User: The target is an Apple domain-containing protein from Penicillium brevicompactum: MPSIYASVFLATALALSGAQASSECYQSVHNSTMGFFSGAAFSFSYEVQTAADCLNWCGSLEKCQAWLYVGTECDLYRTAPLSVAEIPGFTLGACV

The starting binder is a nanobody, numbered sequentially along its chain: EVQLVESGGGLVQAGGSLRLSCVASGITIDRRTMAWYRQPPGNERDWVATIAHRGTAYADSVKGRFTVSRDNAKNTLYLQMNSLEPEDTATYYCWDFRREIWGQGTLVTVSS

Here is the predicted structure of the unmutated complex.
């Protein structure tokens, strides 16, 4: 089972170094920034009190790579945004 | 099918006021993040105002003069525009954040 163990070790190592770097794009916070995505958010809530709470929610989900936050609305995405725009009130967590 | 239909545009003298409406169908606008954009003649579409579940935001050029609001019972988004200036001349668009859809626009012309 070396391939399965290597996959588990690689996933753990990527979670700590490579995979966490890829999945850590949600930690790149951009104030006054809106992202435009190719698909709909896979989850959302209108009752998220801070951008940090939105970030933490995304971080709790393996498939979440990006998030948008505006006025207690938090939207979670599986992909990076296609483009961004400077818009007050929006906070984006993504690699841009 | 989701539709946004803007109305209330027209010709107004500088210093005047207008209220734009955006009637939504196919979605309930309650708590949704929605915005107003405008496209001046020969220019790109510019952001004007956003209303979210909690809070609003405005472009610097309209702060203090424009107010975004909604009436959930009428499923309608409003933009109250006061102290209008010729630079406010544009086609105004309503936008729904989650569906990423636009209305067809309403023309506002501000004359001297």
């Amino acid at each position: 089972m070396p391939s399965i163990y290597a996959s588990v070790f690689l996933a753990t190592a990527l979670a700590l170094s490579g995979a966490q770097a890829s999945s850590e794009c949600y930690q790149s916070v951009h104030n006054s920034t809106m992202g435009f995505f190719s698909g709909a958010a896979f989850s959302f809530s209108y009752e998220v009190q801070t951008a940090a709470d939105c970030l933490n929610w995304c971080g709790s989900l393996e498939k979440c790579q990006a998030w948008l936050y505006v006025g207690t609305e938090c939207d979670l995405y599986r992909t990076a945004p296609l483009s961004v725009a400077e818009i007050p009130g929006f906070t984006l967590g993504a690699c841009v | 099918e989701v539709q946004l239909v803007e109305s209330g545009g027209g010709l107004v003298q500088a210093g005047g006021s207008l209220r734009l409406s955006c009637v939504a169908s196919g979605i309930t606008i309650d708590r949704r993040t929605m915005a107003w954009y405008r496209q001046p003649p020969g220019n790109e579409r510019d952001w004007v105002a956003t209303i979210a579940h909690r809070g609003t935001a405005y472009a610097d050029s309209v702060k203090g003069r424009f107010t975004v609001s909604r009436d959930n019972a009428k499923n309608t988004l409003y933009l109250q525009m006061n102290s209008l200036e010729p630079e406010d001349t544009a086609t105004y668009y309503c936008w729904d954040f989650r569906r990423e859809i636009w209305g067809q626009g309403t023309l506002v012309t501000v004359s001297s």

Where does it sit?

Expert: On a patch of target strands and loops that combines nonpolar residues (M34, L68, V70, I87, P88, F90), the aromatic F44 and Y46, and the acidic E73 and D75. All three of the binder's CDR loops take part, along with its framework W47. Every structure and outcome here is a model's prediction, not a measurement. Each mutant is compared with the template, meaning the best design so far.

User: Does binding get worse or better with R31Y in the binder?

Expert: Worse, by prediction. In CDR1, R31 lies against the target's Y46. Tyrosine could in principle stack there, but the mutant has no reliable pose, so arginine's flexibility or charge may matter.

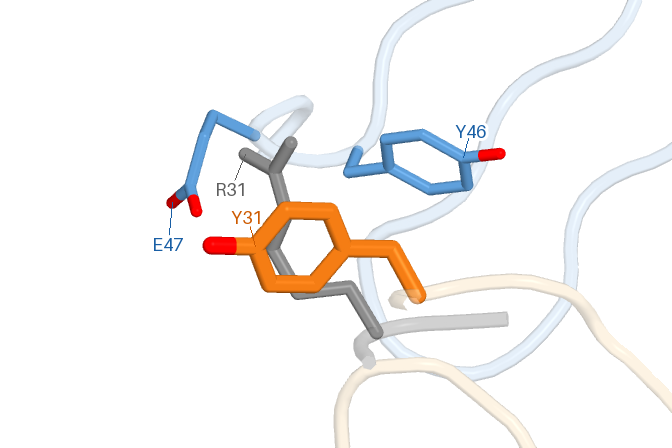
R31Y near target Y46 and E47, with the old side chain gray, the new one orange and target residues blue. Dashes in these pictures mark polar contacts in a single prediction; only those that persist from model to model count as bonds in the text.

User: Should I worry about what T33G does to binding?

Expert: Yes, binding is predicted to worsen. T33, also in CDR1, touches the target's V70 and F90 and hydrogen-bonds to E73. Glycine has no side chain to offer them, which may be why its placement becomes uncertain.

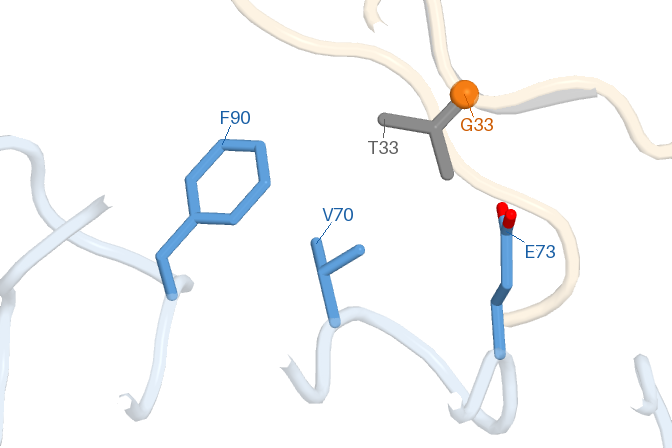
T33G laid onto the template's pose, with target V70, E73 and F90.

User: Is binding better after T33H, or not?

Expert: It's predicted to be worse, with no dependable pose. Histidine can hydrogen-bond, but its ring is much bulkier than threonine. Taken with glycine, this suggests the spot beside target E73 suits a small polar side chain.

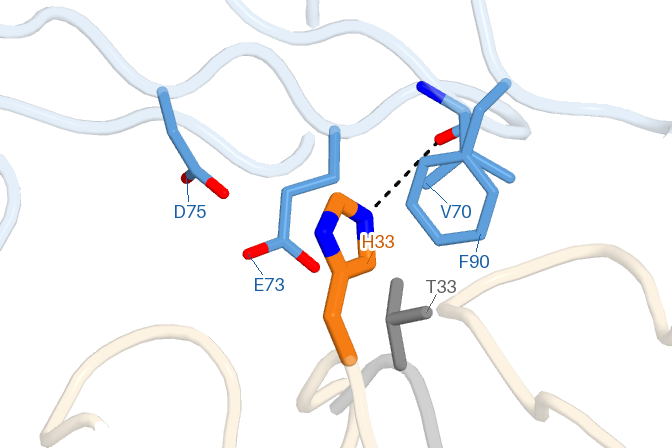
T33H beside target V70, E73, D75 and F90.

User: Does R98Q make this a weaker binder?

Expert: Yes, weaker in the prediction. R98 in CDR3 forms salt bridges with the target's E73 and D75, rests against F44 and Y46, and hydrogen-bonds to Y46. Neutral glutamine cannot form salt bridges, a likely reason the mutant finds no convincing pose.

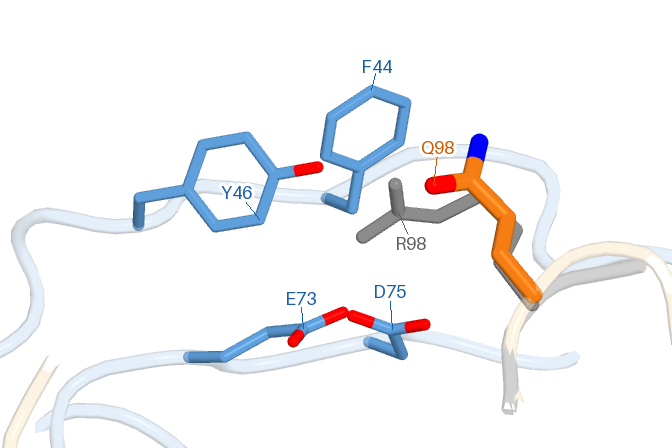
R98Q laid onto the template's pose, with target F44, Y46, E73 and D75.

User: Which way does binding go with R32K?

Expert: It is predicted to get worse. R32 in CDR1 only grazes the target's Y46, and lysine keeps the charge, yet the pose becomes unreliable. The contacts don't explain this.

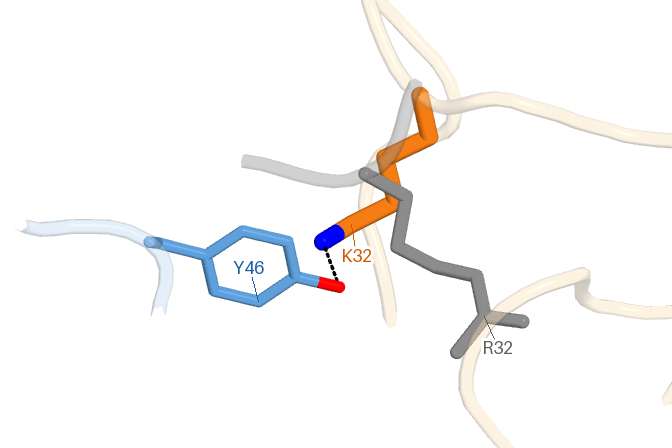
R32K near target Y46.

User: Is R98H a concern for binding?

Expert: Yes, the prediction is for poorer binding and an uncertain pose. Histidine is shorter than arginine and mostly uncharged at neutral pH, so it probably cannot pair with the target's E73 and D75 in the same way.

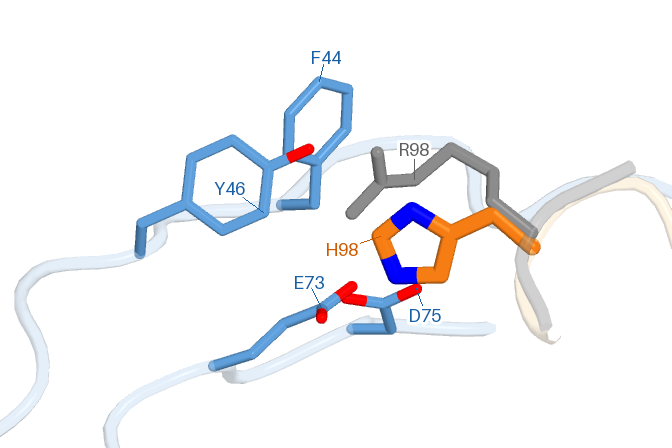
R98H laid onto the template's pose, with target F44, Y46, E73 and D75.

User: Does F97W improve binding, or not?

Expert: No, it's predicted to be worse. F97 in CDR3 nestles among the target's M34, L68, E73, D75 and F90. The tryptophan mutant cannot be placed with confidence, perhaps because the larger ring overfills that space.

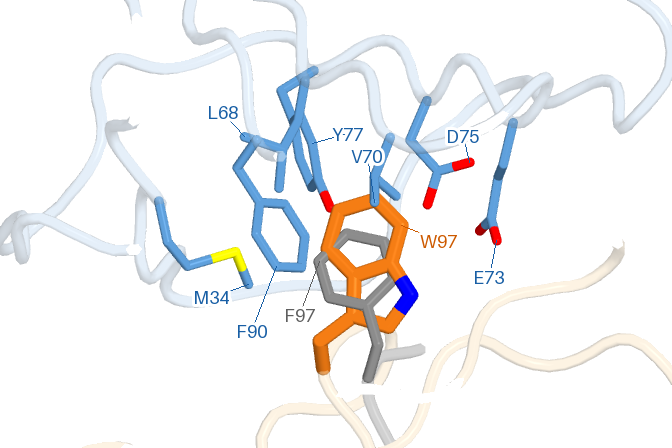
F97W among target M34, L68, E73, D75 and F90.

User: I wonder whether R98F weakens binding.

Expert: It does, according to the model, and no trustworthy pose remains. Phenylalanine might suit the target's F44 and Y46, but it offers E73 and D75 no charge. Aromatic packing alone seems insufficient here.

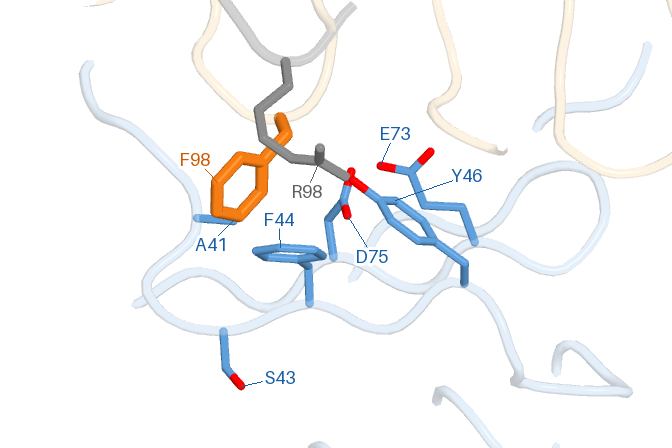
R98F with target F44, Y46, E73 and D75.

User: Is binding worse or better with A52V?

Expert: Worse, the model suggests. A52 in CDR2 sits against the target's V70 and G71. Valine branches at the beta carbon, right next to the backbone, and may crowd this close approach. Its pose is unresolved.

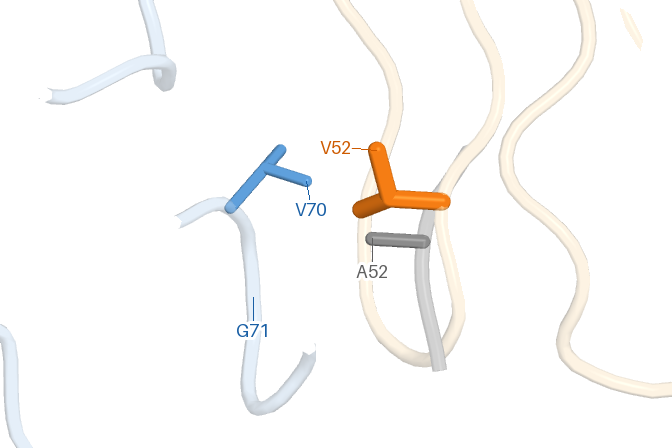
A52V next to target V70 and G71.

User: Should R54T worry me?

Expert: Yes, predicted binding falls. R54 in CDR2 makes a backbone-to-backbone hydrogen bond with the target's G71 and leans on T72. Threonine could in principle keep that bond, yet gives no firm pose. It may alter the loop's shape or lose the packing against T72.

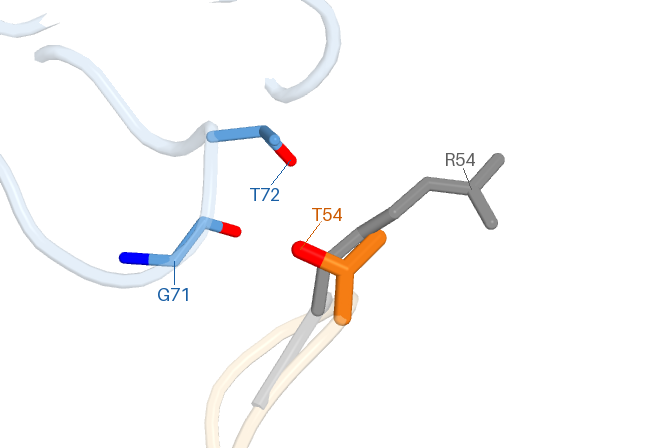
R54T laid onto the template's pose, with target G71 and T72.

User: Is binding better after A52P, or not?

Expert: Better, yes, and by a large predicted margin. Proline touches the same target residues as alanine, V70 and G71, so new partners don't explain the gain. Its compact ring restricts the backbone and may hold CDR2 in a shape that fits. This mutant becomes the template.

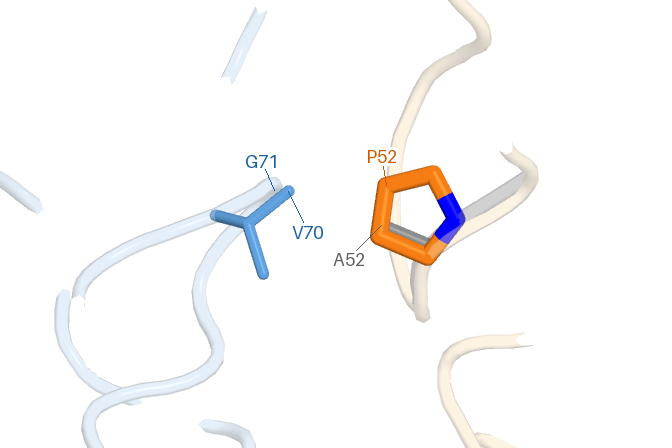
A52P against target V70 and G71.

User: Does adding A57Y make it a weaker binder?

Expert: Not weaker; it's predicted to be stronger. A57 in CDR2 hardly reaches the target's P88 in the template, whereas tyrosine lies against V70, P88 and G89. The broad ring plausibly covers surface that alanine leaves open. The template is now A52P+A57Y.

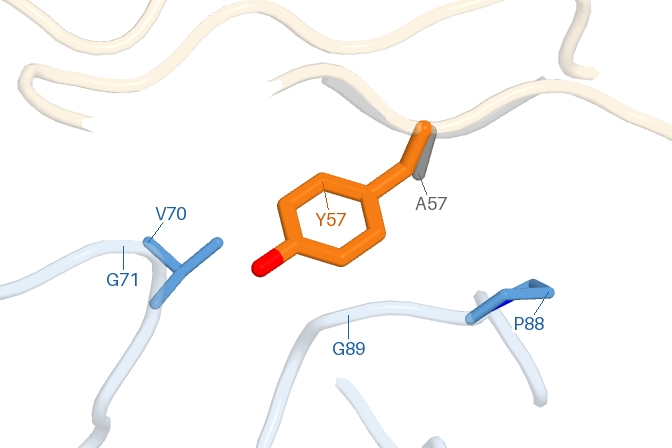
A57Y with target V70, G71, P88 and G89.

User: Does binding get worse or better with F97V?

Expert: Neither, by prediction. Valine keeps the target's M34 and F90 but gives up L68 and E73. Binder T33 gains a hydrogen bond involving backbone with target E73, while binder H53 loses its bond to E47. R98 loses its packing on Y46 and trades its D75 salt bridge for simple contact. An aromatic ring seems optional at 97, and the template stands.

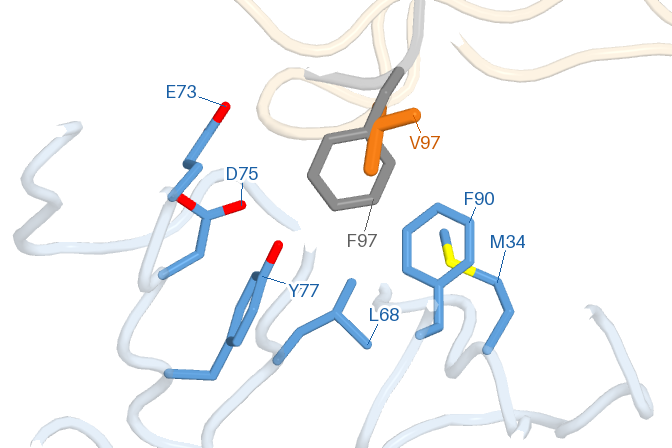
F97V among target M34, L68, E73 and F90.

User: Should I be worried about P52I?

Expert: Yes, binding is predicted to worsen greatly. Proline's fit against the target's V70 and G71 gives way to no credible pose. Isoleucine lacks the backbone constraint and is beta-branched like valine, so it may both loosen and crowd the loop.

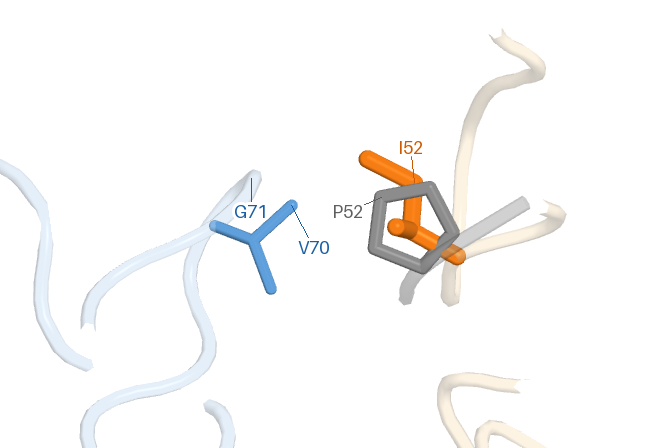
P52I next to target V70 and G71.

User: Is binding better after R98K?

Expert: Not better; the prediction is about unchanged. Lysine retains the salt bridges to the target's E73 and D75 and the packing on F44 and Y46, losing only the hydrogen bond to Y46. Set beside glutamine, histidine and phenylalanine, it points to a long, positively charged side chain as the requirement. The template keeps arginine.

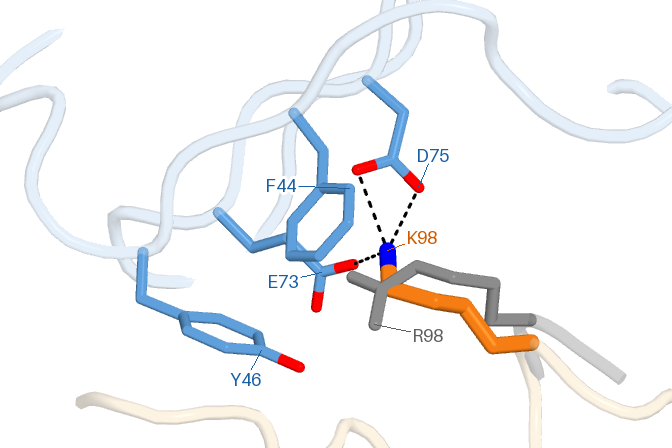
R98K with target F44, Y46, E73 and D75.

User: Would F97I leave the binder weaker?

Expert: Not weaker, just roughly equivalent in the model. Isoleucine holds the target's M34, L68 and F90, though not E73. Binder T33 again gains the backbone hydrogen bond with E73, binder E100 bonds to the backbone of target F37, and R98 loses its D75 salt bridge. These shifts may offset one another, and the template keeps F97.

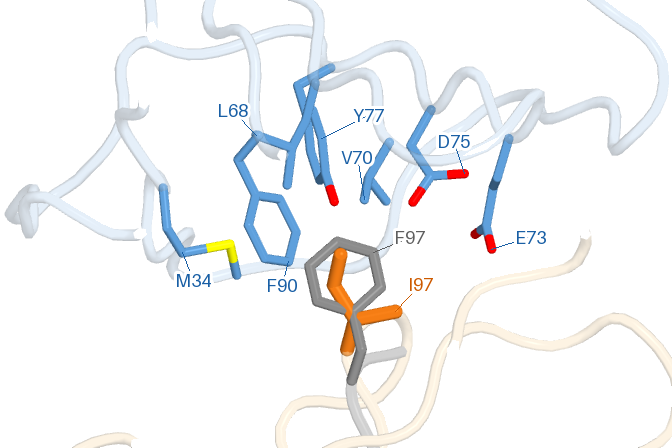
F97I among target M34, L68, E73 and F90.

User: For T50Y, is binding worse or better?

Expert: Worse, as modelled. T50 in CDR2 touches the target's F90. Tyrosine reaches M34 and I87 as well, but binder F97 loses its contact with F90. The big ring may disturb neighbouring packing, so a wider reach need not mean a better fit.

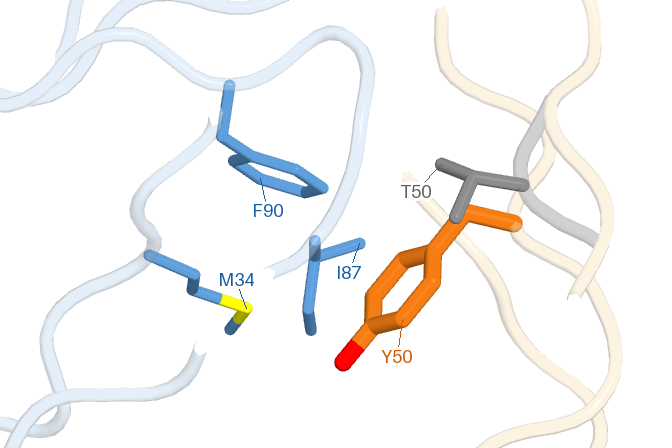
T50Y with target M34, I87 and F90.

User: Is there reason to worry about R99S?

Expert: No, it is predicted to enhance binding. Neither arginine nor serine at this CDR3 position makes a lasting contact with the target. Binder F97 even loses target F90, and R98 loses its packing and hydrogen bond with Y46. The contacts don't account for the gain, though an effect on loop shape or charge is possible. R99S joins the template.

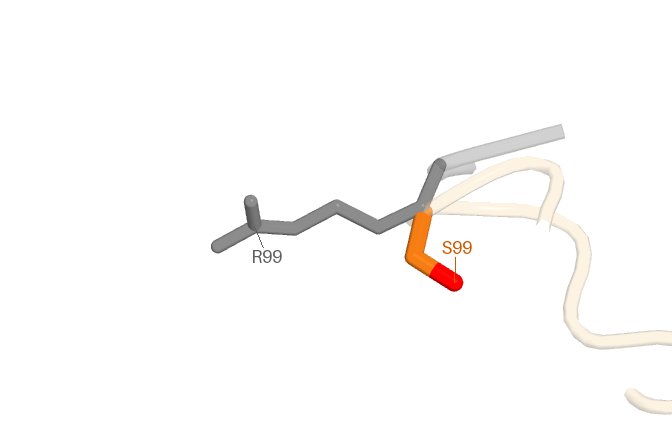
R99S, with no target residue close enough to be drawn.

User: Does P52T give better binding, or not?

Expert: No, it's predicted to be far worse. Threonine still touches the target's V70 and G71, but binder R54 loses its backbone hydrogen bond to G71, Y57 loses V70, and T50 loses F90. New contacts from binder T33 to V70, and from F97 to E73 and F90, don't compensate. A beta-branched residue here seems to unseat CDR2, so proline stays.

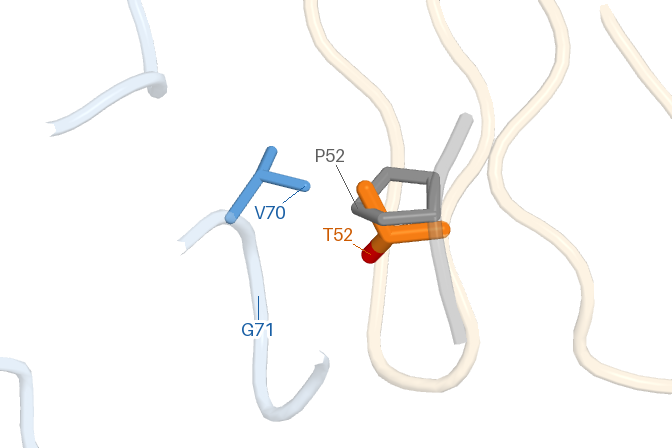
P52T against target V70 and G71.

User: Which design comes out best overall?

Expert: A52P+A57Y+R99S, which has a confidently modelled interface and is predicted to bind far better than the start.

Its sequence is: EVQLVESGGGLVQAGGSLRLSCVASGITIDRRTMAWYRQPPGNERDWVATIPHRGTYYADSVKGRFTVSRDNAKNTLYLQMNSLEPEDTATYYCWDFRSEIWGQGTLVTVSS

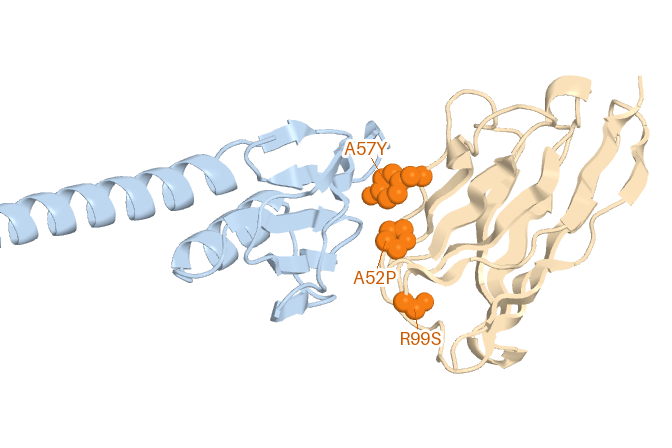
The whole final complex, with the target pale blue, the binder pale orange and the side chains that differ from the start as orange spheres.

User: So what does this target want from a binder?

Expert: The predictions favor a long, positive side chain at binder position 98, arginine or lysine, facing the target's E73 and D75. Beside it, 97 suits a medium-sized nonpolar residue against target M34, with phenylalanine, isoleucine and valine about equal.

In CDR2 they favor proline at 52 against target V70 and G71, arginine at 54 with its backbone bonded to G71, and tyrosine at 57 across V70, P88 and G89. Threonine is preferred at 33, bonding to target E73, and at 50, touching F90. Arginine fares better than the alternatives tried at 31 and 32, and serine better than arginine at 99. Binder W47, H53 and W95 also contact the target, but no substitution tests them.

The predictions argue against losing the charge at 98, beta-branching at 52, glycine or histidine at 33, tyrosine at 50 and tryptophan at 97.